The starting design is a 115-residue nanobody modeled against the S-adenosylmethionine decarboxylase proenzyme of Candidatus Hadarchaeia, where it sits across a helix and a neighboring strand. All structures and binding effects here are computed, and none has been tested at the bench.

Target: MFVMGIHVIAEFFGVEAGRISRVDTVQEILERVVLESGLHPVDSAFHQFEPHGVSGFFLLRESHLSVHTWPEHRYVALDIFSCGSEEPAFKALDLLIKGLQPKSVKKHVIWRGPLEKD

Starting nanobody: QVQLQESGGGLVQPGGSLRLSCAASGSTSSPVLMGWYRQPPGKQREWVATINVDGDPGYADSVKGRFAISRDNAKNTVYLQMNDLKPEDTAVYYCNAYYRGEESWGQGTQVTVSS

Predicted structure:
């Protein structure tokens, strides 16, 4: 397969508000996800919205992982961009599902690269 | 690809109990999240309960205190103990699992609560 990267975009529905309200909680989950998925962090930034809600981002050697939470809707929008093999991106998605325990997930996978297959 | 096989459905009187089982195959490690959804007659499928690979459960409000979800990671099997069953629990119950970002569904098992 001639692919430069994989971009996993996901909607998590029905996530308990307490898991996604505060930076401390979200950051702890994401740090474990990055570590256990085999992705390699370069930097990160997290923003606390008031009264609740988080935007978080990891810059990775493989590109990035980001989340945006709406506790009032029990909802998380997330994306994982990983260059090279797909395994770390799917592992990271699984670990996010484990940690956030959504009631349902909608996933989109986009294969990225400068060459199209004939 | 994970394959899911439900069992344990049937006809039961109000106030009775049933235990549903769902075995996952086709993966070498445990699915990170497994659960049960149900489709009542004439209605859309709805969430009932989920449990992650660490054993942390979640329940719909309508079943809290009456249903208990558990899993056996060695067997890749999830269970739903349904107690104090009510006519509104009548539905086709579907097993669901997440593995490597892929969602899998079982064929469904009918639960009917009627006198």
């Amino acid at each position: 397969m001639f692919v430069m990267g994989i971009h996993v975009i996901a909607e998590f529905f029905g996530v308990e508000a307490g898991r996604i309200s505060r930076v401390d909680t979200v950051q702890e989950i994401l740090e474990r996800v990055v570590l256990e998925s085999g992705l390699h962090p370069v930097d990160s930034a997290f923003h606390q919205f008031e009264p609740h809600g988080v935007s978080g981002f990891f810059l990775l050697r493989e590109s990035h992982l980001s989340v945006h939470t709406w506790p009032e809707h029990r909802y998380v929008a997330l994306d994982i961009f990983s260059c090279g093999s797909e395994e770390p991106a799917f592992k990271a998605l699984d670990l996010l599902i484990k940690g956030l325990q959504p009631k349902s997930v909608k996933k989109h996978v986009i294969w990225r690269g400068p060459l199209e297959k004939d | 690809q994970v394959q899911l096989q439900e069992s344990g459905g049937g006809l039961v009187q109000p106030g009775g109990s049933l235990r549903l089982s769902c075995a996952a195959s086709g993966s070498t490690s445990s699915p990170v999240l497994m659960g049960w959804y149900r489709q009542p007659p004439g209605k859309q499928r709805e969430w009932v309960a989920t449990i992650n690979v660490d054993g942390d459960p979640g329940y719909a409000d309508s079943v809290k205190g009456r249903f208990a979800i558990s899993r056996d990671n060695a067997k890749n099997t999830v269970y739903l103990q349904m107690n104090d069953l009510k006519p509104e629990d009548t539905a086709v119950y579907y097993c669901n699992a997440y593995y490597r970002g892929e969602e899998s569904w079982g064929q469904g098992t009918q639960v009917t609560v009627s006198s």

Numbering is sequential along each chain, not by an antibody scheme. The binder's V32, L33 and Y98 gather around target I97, while its CDR2 meets target K98 and its framework residues Y37 and W47 reach target K103. In CDR3, R100 pairs with target E86 and E87, and E102 with target K107. Each variant makes swaps in the reference, meaning the best nanobody so far.

## Variant 1: G58D

G58 in CDR2 only grazes target Q101. Aspartate is predicted to bind far better and becomes part of the reference. It forms a salt bridge with target R19, probably exploiting a positive charge that glycine leaves unpaired.

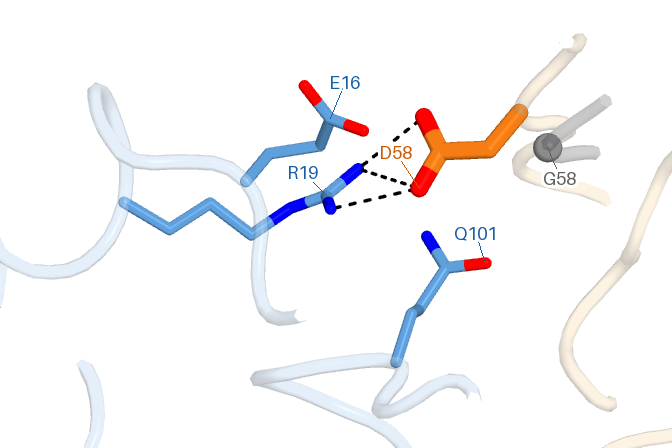
G58D near target E16, R19 and Q101, with the old residue gray, the new one orange and the target's residues blue. These views use one predicted model apiece and draw its polar contacts as dashes; the text goes by what most predictions agree on, which may be fewer bonds.

## Variant 2: T50V

T50 in CDR2 also makes marginal contact with target Q101. The swap is predicted to strengthen binding and is kept. Valine rests against target K103, as Y37 now does, and the binder's N52 and D58 gain hydrogen bonds to target Q101. A methyl in place of a hydroxyl likely suits the lysine's hydrocarbon stem.

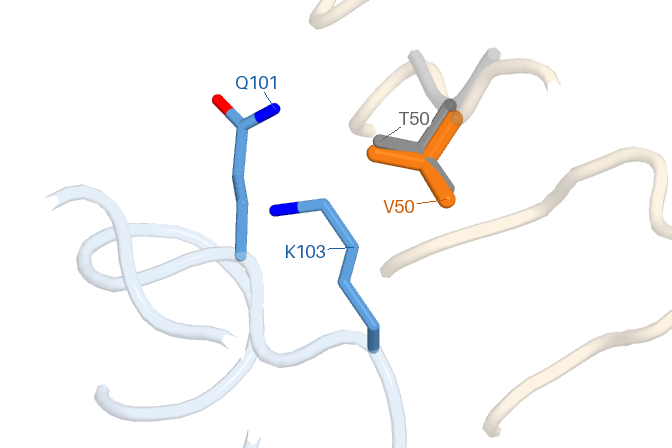
T50V beside target Q101 and K103.

## Variant 3: N52K

N52 in CDR2 lies against target K98 and Q101, hydrogen bonding to Q101 and the K98 backbone. Lysine is far inferior by the score and is dropped. No reliable pose emerges, but a long cation may fit poorly beside K98.

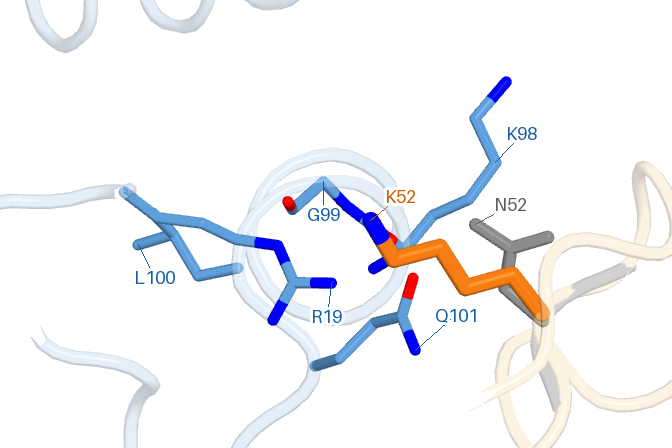
N52K laid onto the reference pose, near target R19, K98 and Q101.

## Variant 4: P57T

P57 in CDR2 just brushes target Q101. Threonine is predicted to weaken binding, so proline stays. The new residue makes equally little contact, but its neighbor D56 loses a backbone hydrogen bond to Q101, suggesting that proline helps shape the loop.

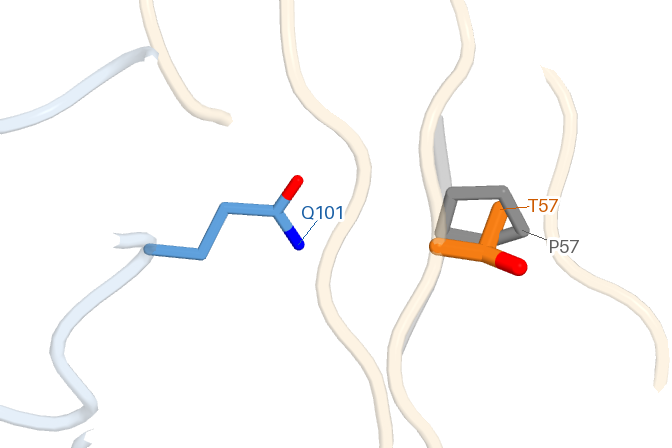
P57T beside target Q101.

## Variant 5: D58N

In the reference, D58 forms salt bridges with target R19 and K103 and a hydrogen bond with Q101, despite the target's acidic E16 nearby. Asparagine is predicted to be very damaging and is rejected. The variant cannot be placed with confidence. Since the two side chains are nearly the same size, lost charge is the likely cause.

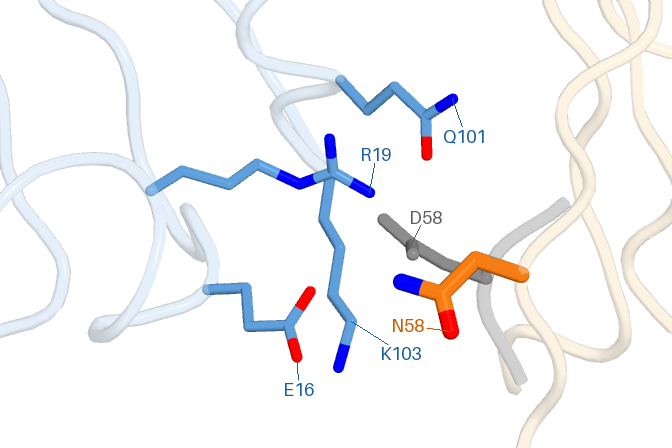
D58N among target E16, R19, Q101 and K103.

## Variant 6: V32H + D58Q

V32 in CDR1 touches target D94 and I97, while D58 pairs with target R19 and K103. This variant is predicted to bind far worse, and neither swap is kept. There is no trustworthy pose to inspect. Removing the charge could suffice, so the histidine's own effect is unknown.

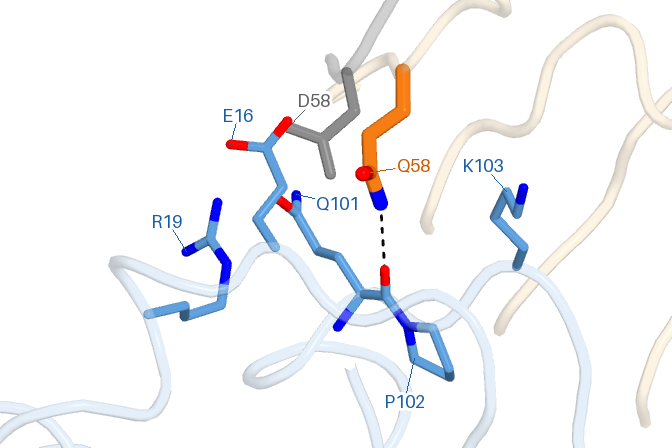
D58Q near target E16, R19, Q101 and K103.

## Variant 7: Y99H

Y99 in CDR3 hardly reaches target D94. Histidine is predicted to be tolerated, with no real gain, and the reference stands. Its contact is just as faint, so this side chain probably contributes little to the interface.

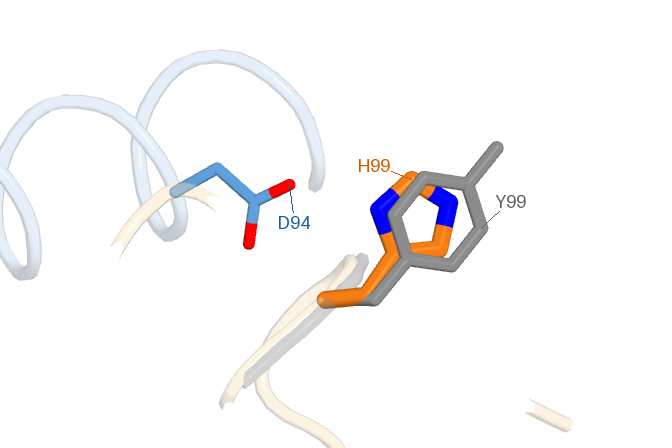
Y99H beside target D94.

## Variant 8: V50I

The binder's V50 leans on target K103. Isoleucine is about equal by the score, and valine stays. The larger side chain reaches target Q101 as well, but binder Y37 stops packing against K103, so the gain and loss may cancel.

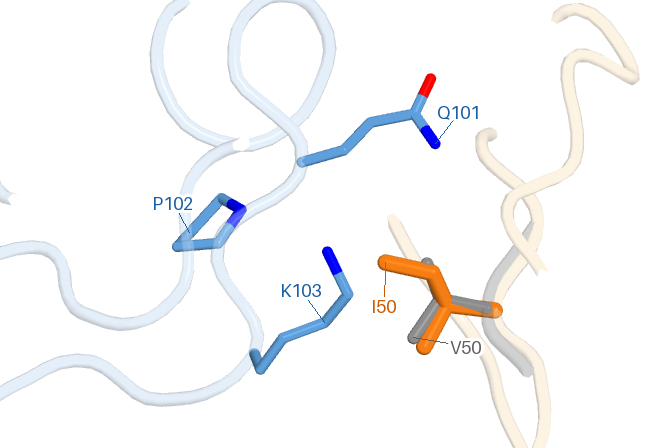
V50I with target Q101, P102 and K103.

## Variant 9: L33I

L33 in CDR1 nestles against target I97 and Q101. Its isomer is predicted to destabilize the complex greatly and is discarded. Isoleucine touches the same residues, although binder Y37 loses its packing against target K103. Branching nearer the backbone may disturb the fit, but the contacts do not explain so large a drop.

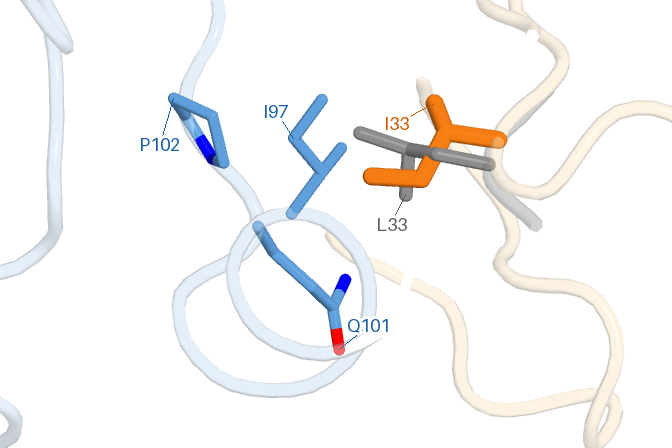
L33I with target I97, Q101 and P102.

## Variant 10: Y98W + G101A

In CDR3, Y98 covers target I97 and V105 and hydrogen bonds to the V105 backbone, while the G101 backbone bonds to target D94 and K107. Together the swaps are predicted to stabilize the complex, and both enter the reference.

W98 keeps the packing without the hydrogen bond, and A101 keeps its backbone bonds while reaching target F90. Added nonpolar contact may outweigh the losses, which include the salt bridge from binder R100 to target E87. Neither swap can be credited alone.

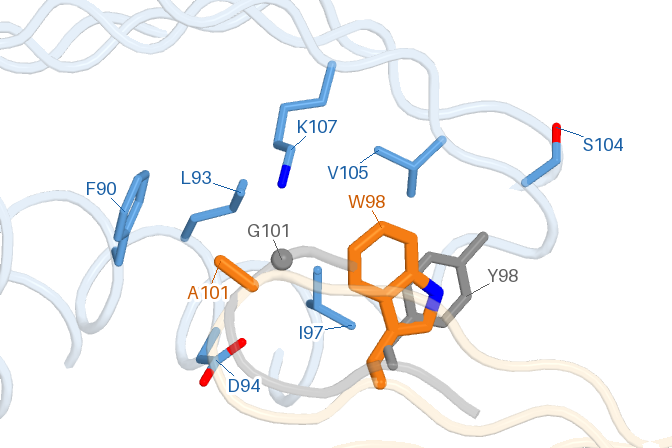
Y98W + G101A with target F90, D94, I97, V105 and K107.

## Variant 11: V50A

The binder's V50 still rests on target K103. Alanine is inferior by the score and is not adopted. It merely skims target Q101, while binder Y37 loses its K103 packing and N52 its hydrogen bond to Q101. Although binder D54 gains contact with target K98, alanine seems too small to fill the space.

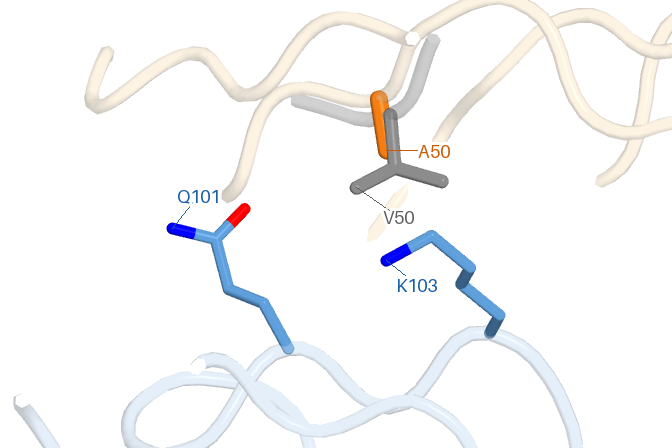
V50A near target Q101 and K103.

## Variant 12: N52Q

The binder's N52 hydrogen bonds to target Q101 and the K98 backbone. Glutamine is predicted to weaken binding sharply, leaving the reference unchanged. No dependable pose results. Because glutamine keeps the amide and adds only a methylene, excess length is a plausible problem for both it and lysine.

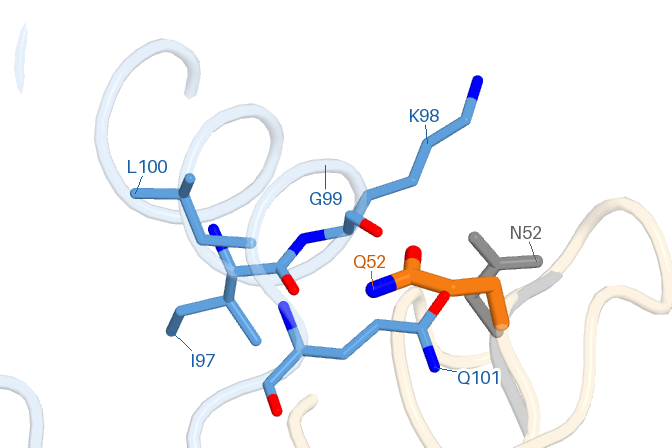
N52Q laid onto the reference pose, near target I97, K98 and Q101.

## Variant 13: V50S

V50 gives the binder a nonpolar contact with target K103. The serine variant is predicted to bind worse, so valine remains. Serine only grazes target Q101, the binder's N52 and D58 lose their hydrogen bonds to that residue, and Y37 loses its K103 packing. As with alanine, missing nonpolar bulk is the likely reason.

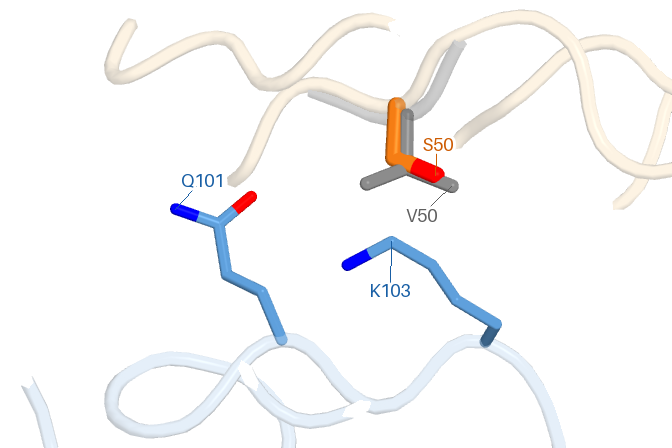
V50S near target Q101 and K103.

## Variant 14: L33I + P57A

The binder's L33 contacts target I97 and Q101, and its P57 lightly touches Q101. The pair is predicted to be damaging and is set aside. Both new residues keep those contacts, but binder V32 loses its packing against I97. This fits the earlier L33I result, though the effect of P57A is not isolated.

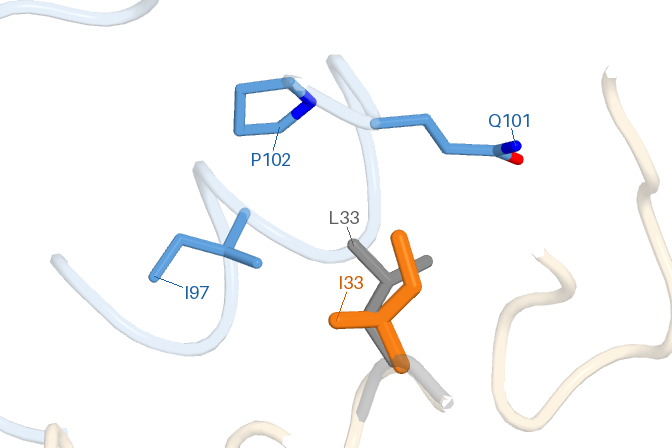
L33I beside target I97, Q101 and P102.

## Variant 15: A101S

The binder's A101 touches target F90 and bonds through its backbone to target D94 and K107. Serine is predicted to bind about as well, and alanine is retained. Serine preserves these contacts and adds hydrogen bonds to D94 and the F90 backbone, which may only repay the cost of taking its hydroxyl out of water.

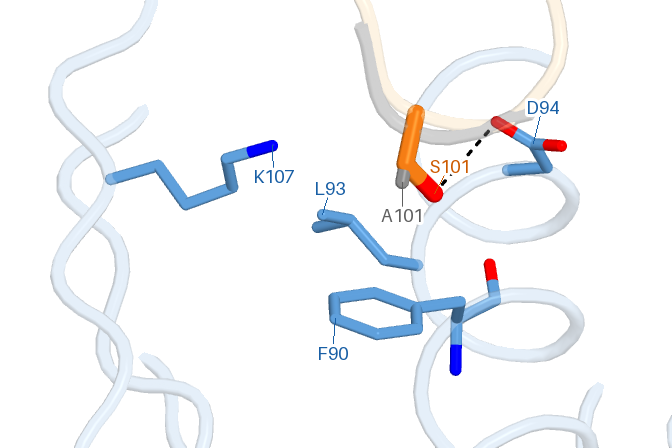
A101S among target F90, L93, D94 and K107.

## Variant 16: N52S

The binder's N52 makes both packing contacts and hydrogen bonds with target K98 and Q101. Serine is level by the score, so the reference holds. It scarcely touches either residue, while binder D54 gains packing against K98. Fitting the space apparently matters more here than asparagine's hydrogen bonds.

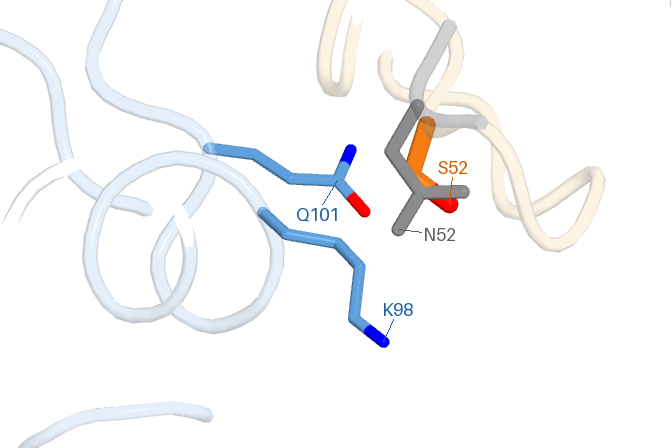
N52S beside target K98 and Q101.

## Variant 17: L33N + D56Q

The binder's L33 sits against target I97 and Q101, and its D56 backbone bonds to Q101. The combination is predicted to destabilize the complex severely and is rejected. Q56 keeps the backbone bond, and N33 touches I97 and hydrogen bonds to its backbone. However, binder V32 loses its packing against I97, as do Y37 and V50 against target K103. A polar residue in the nonpolar cluster is a reasonable suspect, but D56Q may contribute.

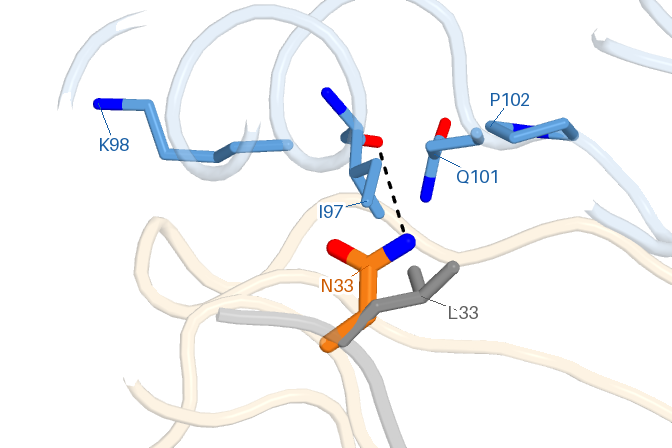
L33N with target I97, K98, Q101 and P102.

## What this target wants

The best design overall is G58D + T50V + Y98W + G101A. It has a confidently modeled interface and is predicted to bind far better than the start.

Final nanobody: QVQLQESGGGLVQPGGSLRLSCAASGSTSSPVLMGWYRQPPGKQREWVAVINVDGDPDYADSVKGRFAISRDNAKNTVYLQMNDLKPEDTAVYYCNAWYRAEESWGQGTQVTVSS

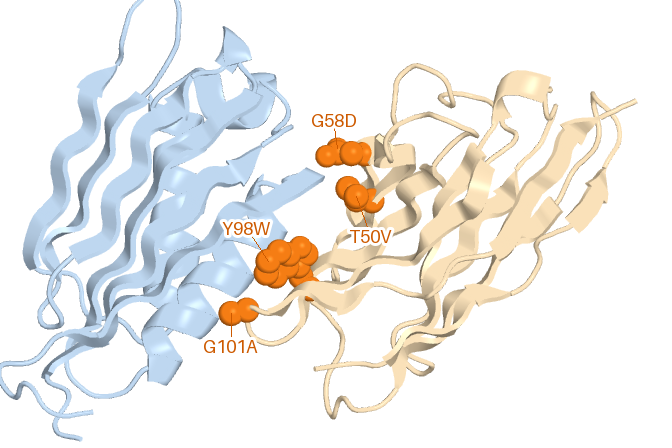
The final complex, with the target pale blue, the binder pale orange and the changed side chains as orange spheres.

The predictions favor a negative charge at binder position 58, facing target R19 and K103. They also favor well-fitted nonpolar side chains: leucine at 33 against target I97, and valine or isoleucine at 50 against target K103. In CDR3, tryptophan at 98 and alanine at 101 are favored as a pair, covering target I97, V105 and F90, with serine an equal alternative at 101. Binder position 52 does best with something short, either asparagine or serine, and proline is worth keeping at 57.

The same predictions argue against neutralizing the binder's D58, lengthening N52, shrinking V50 or replacing L33, even with its isomer. Extra hydrogen bonds do not by themselves promise better predicted binding, so look first to charge and fit.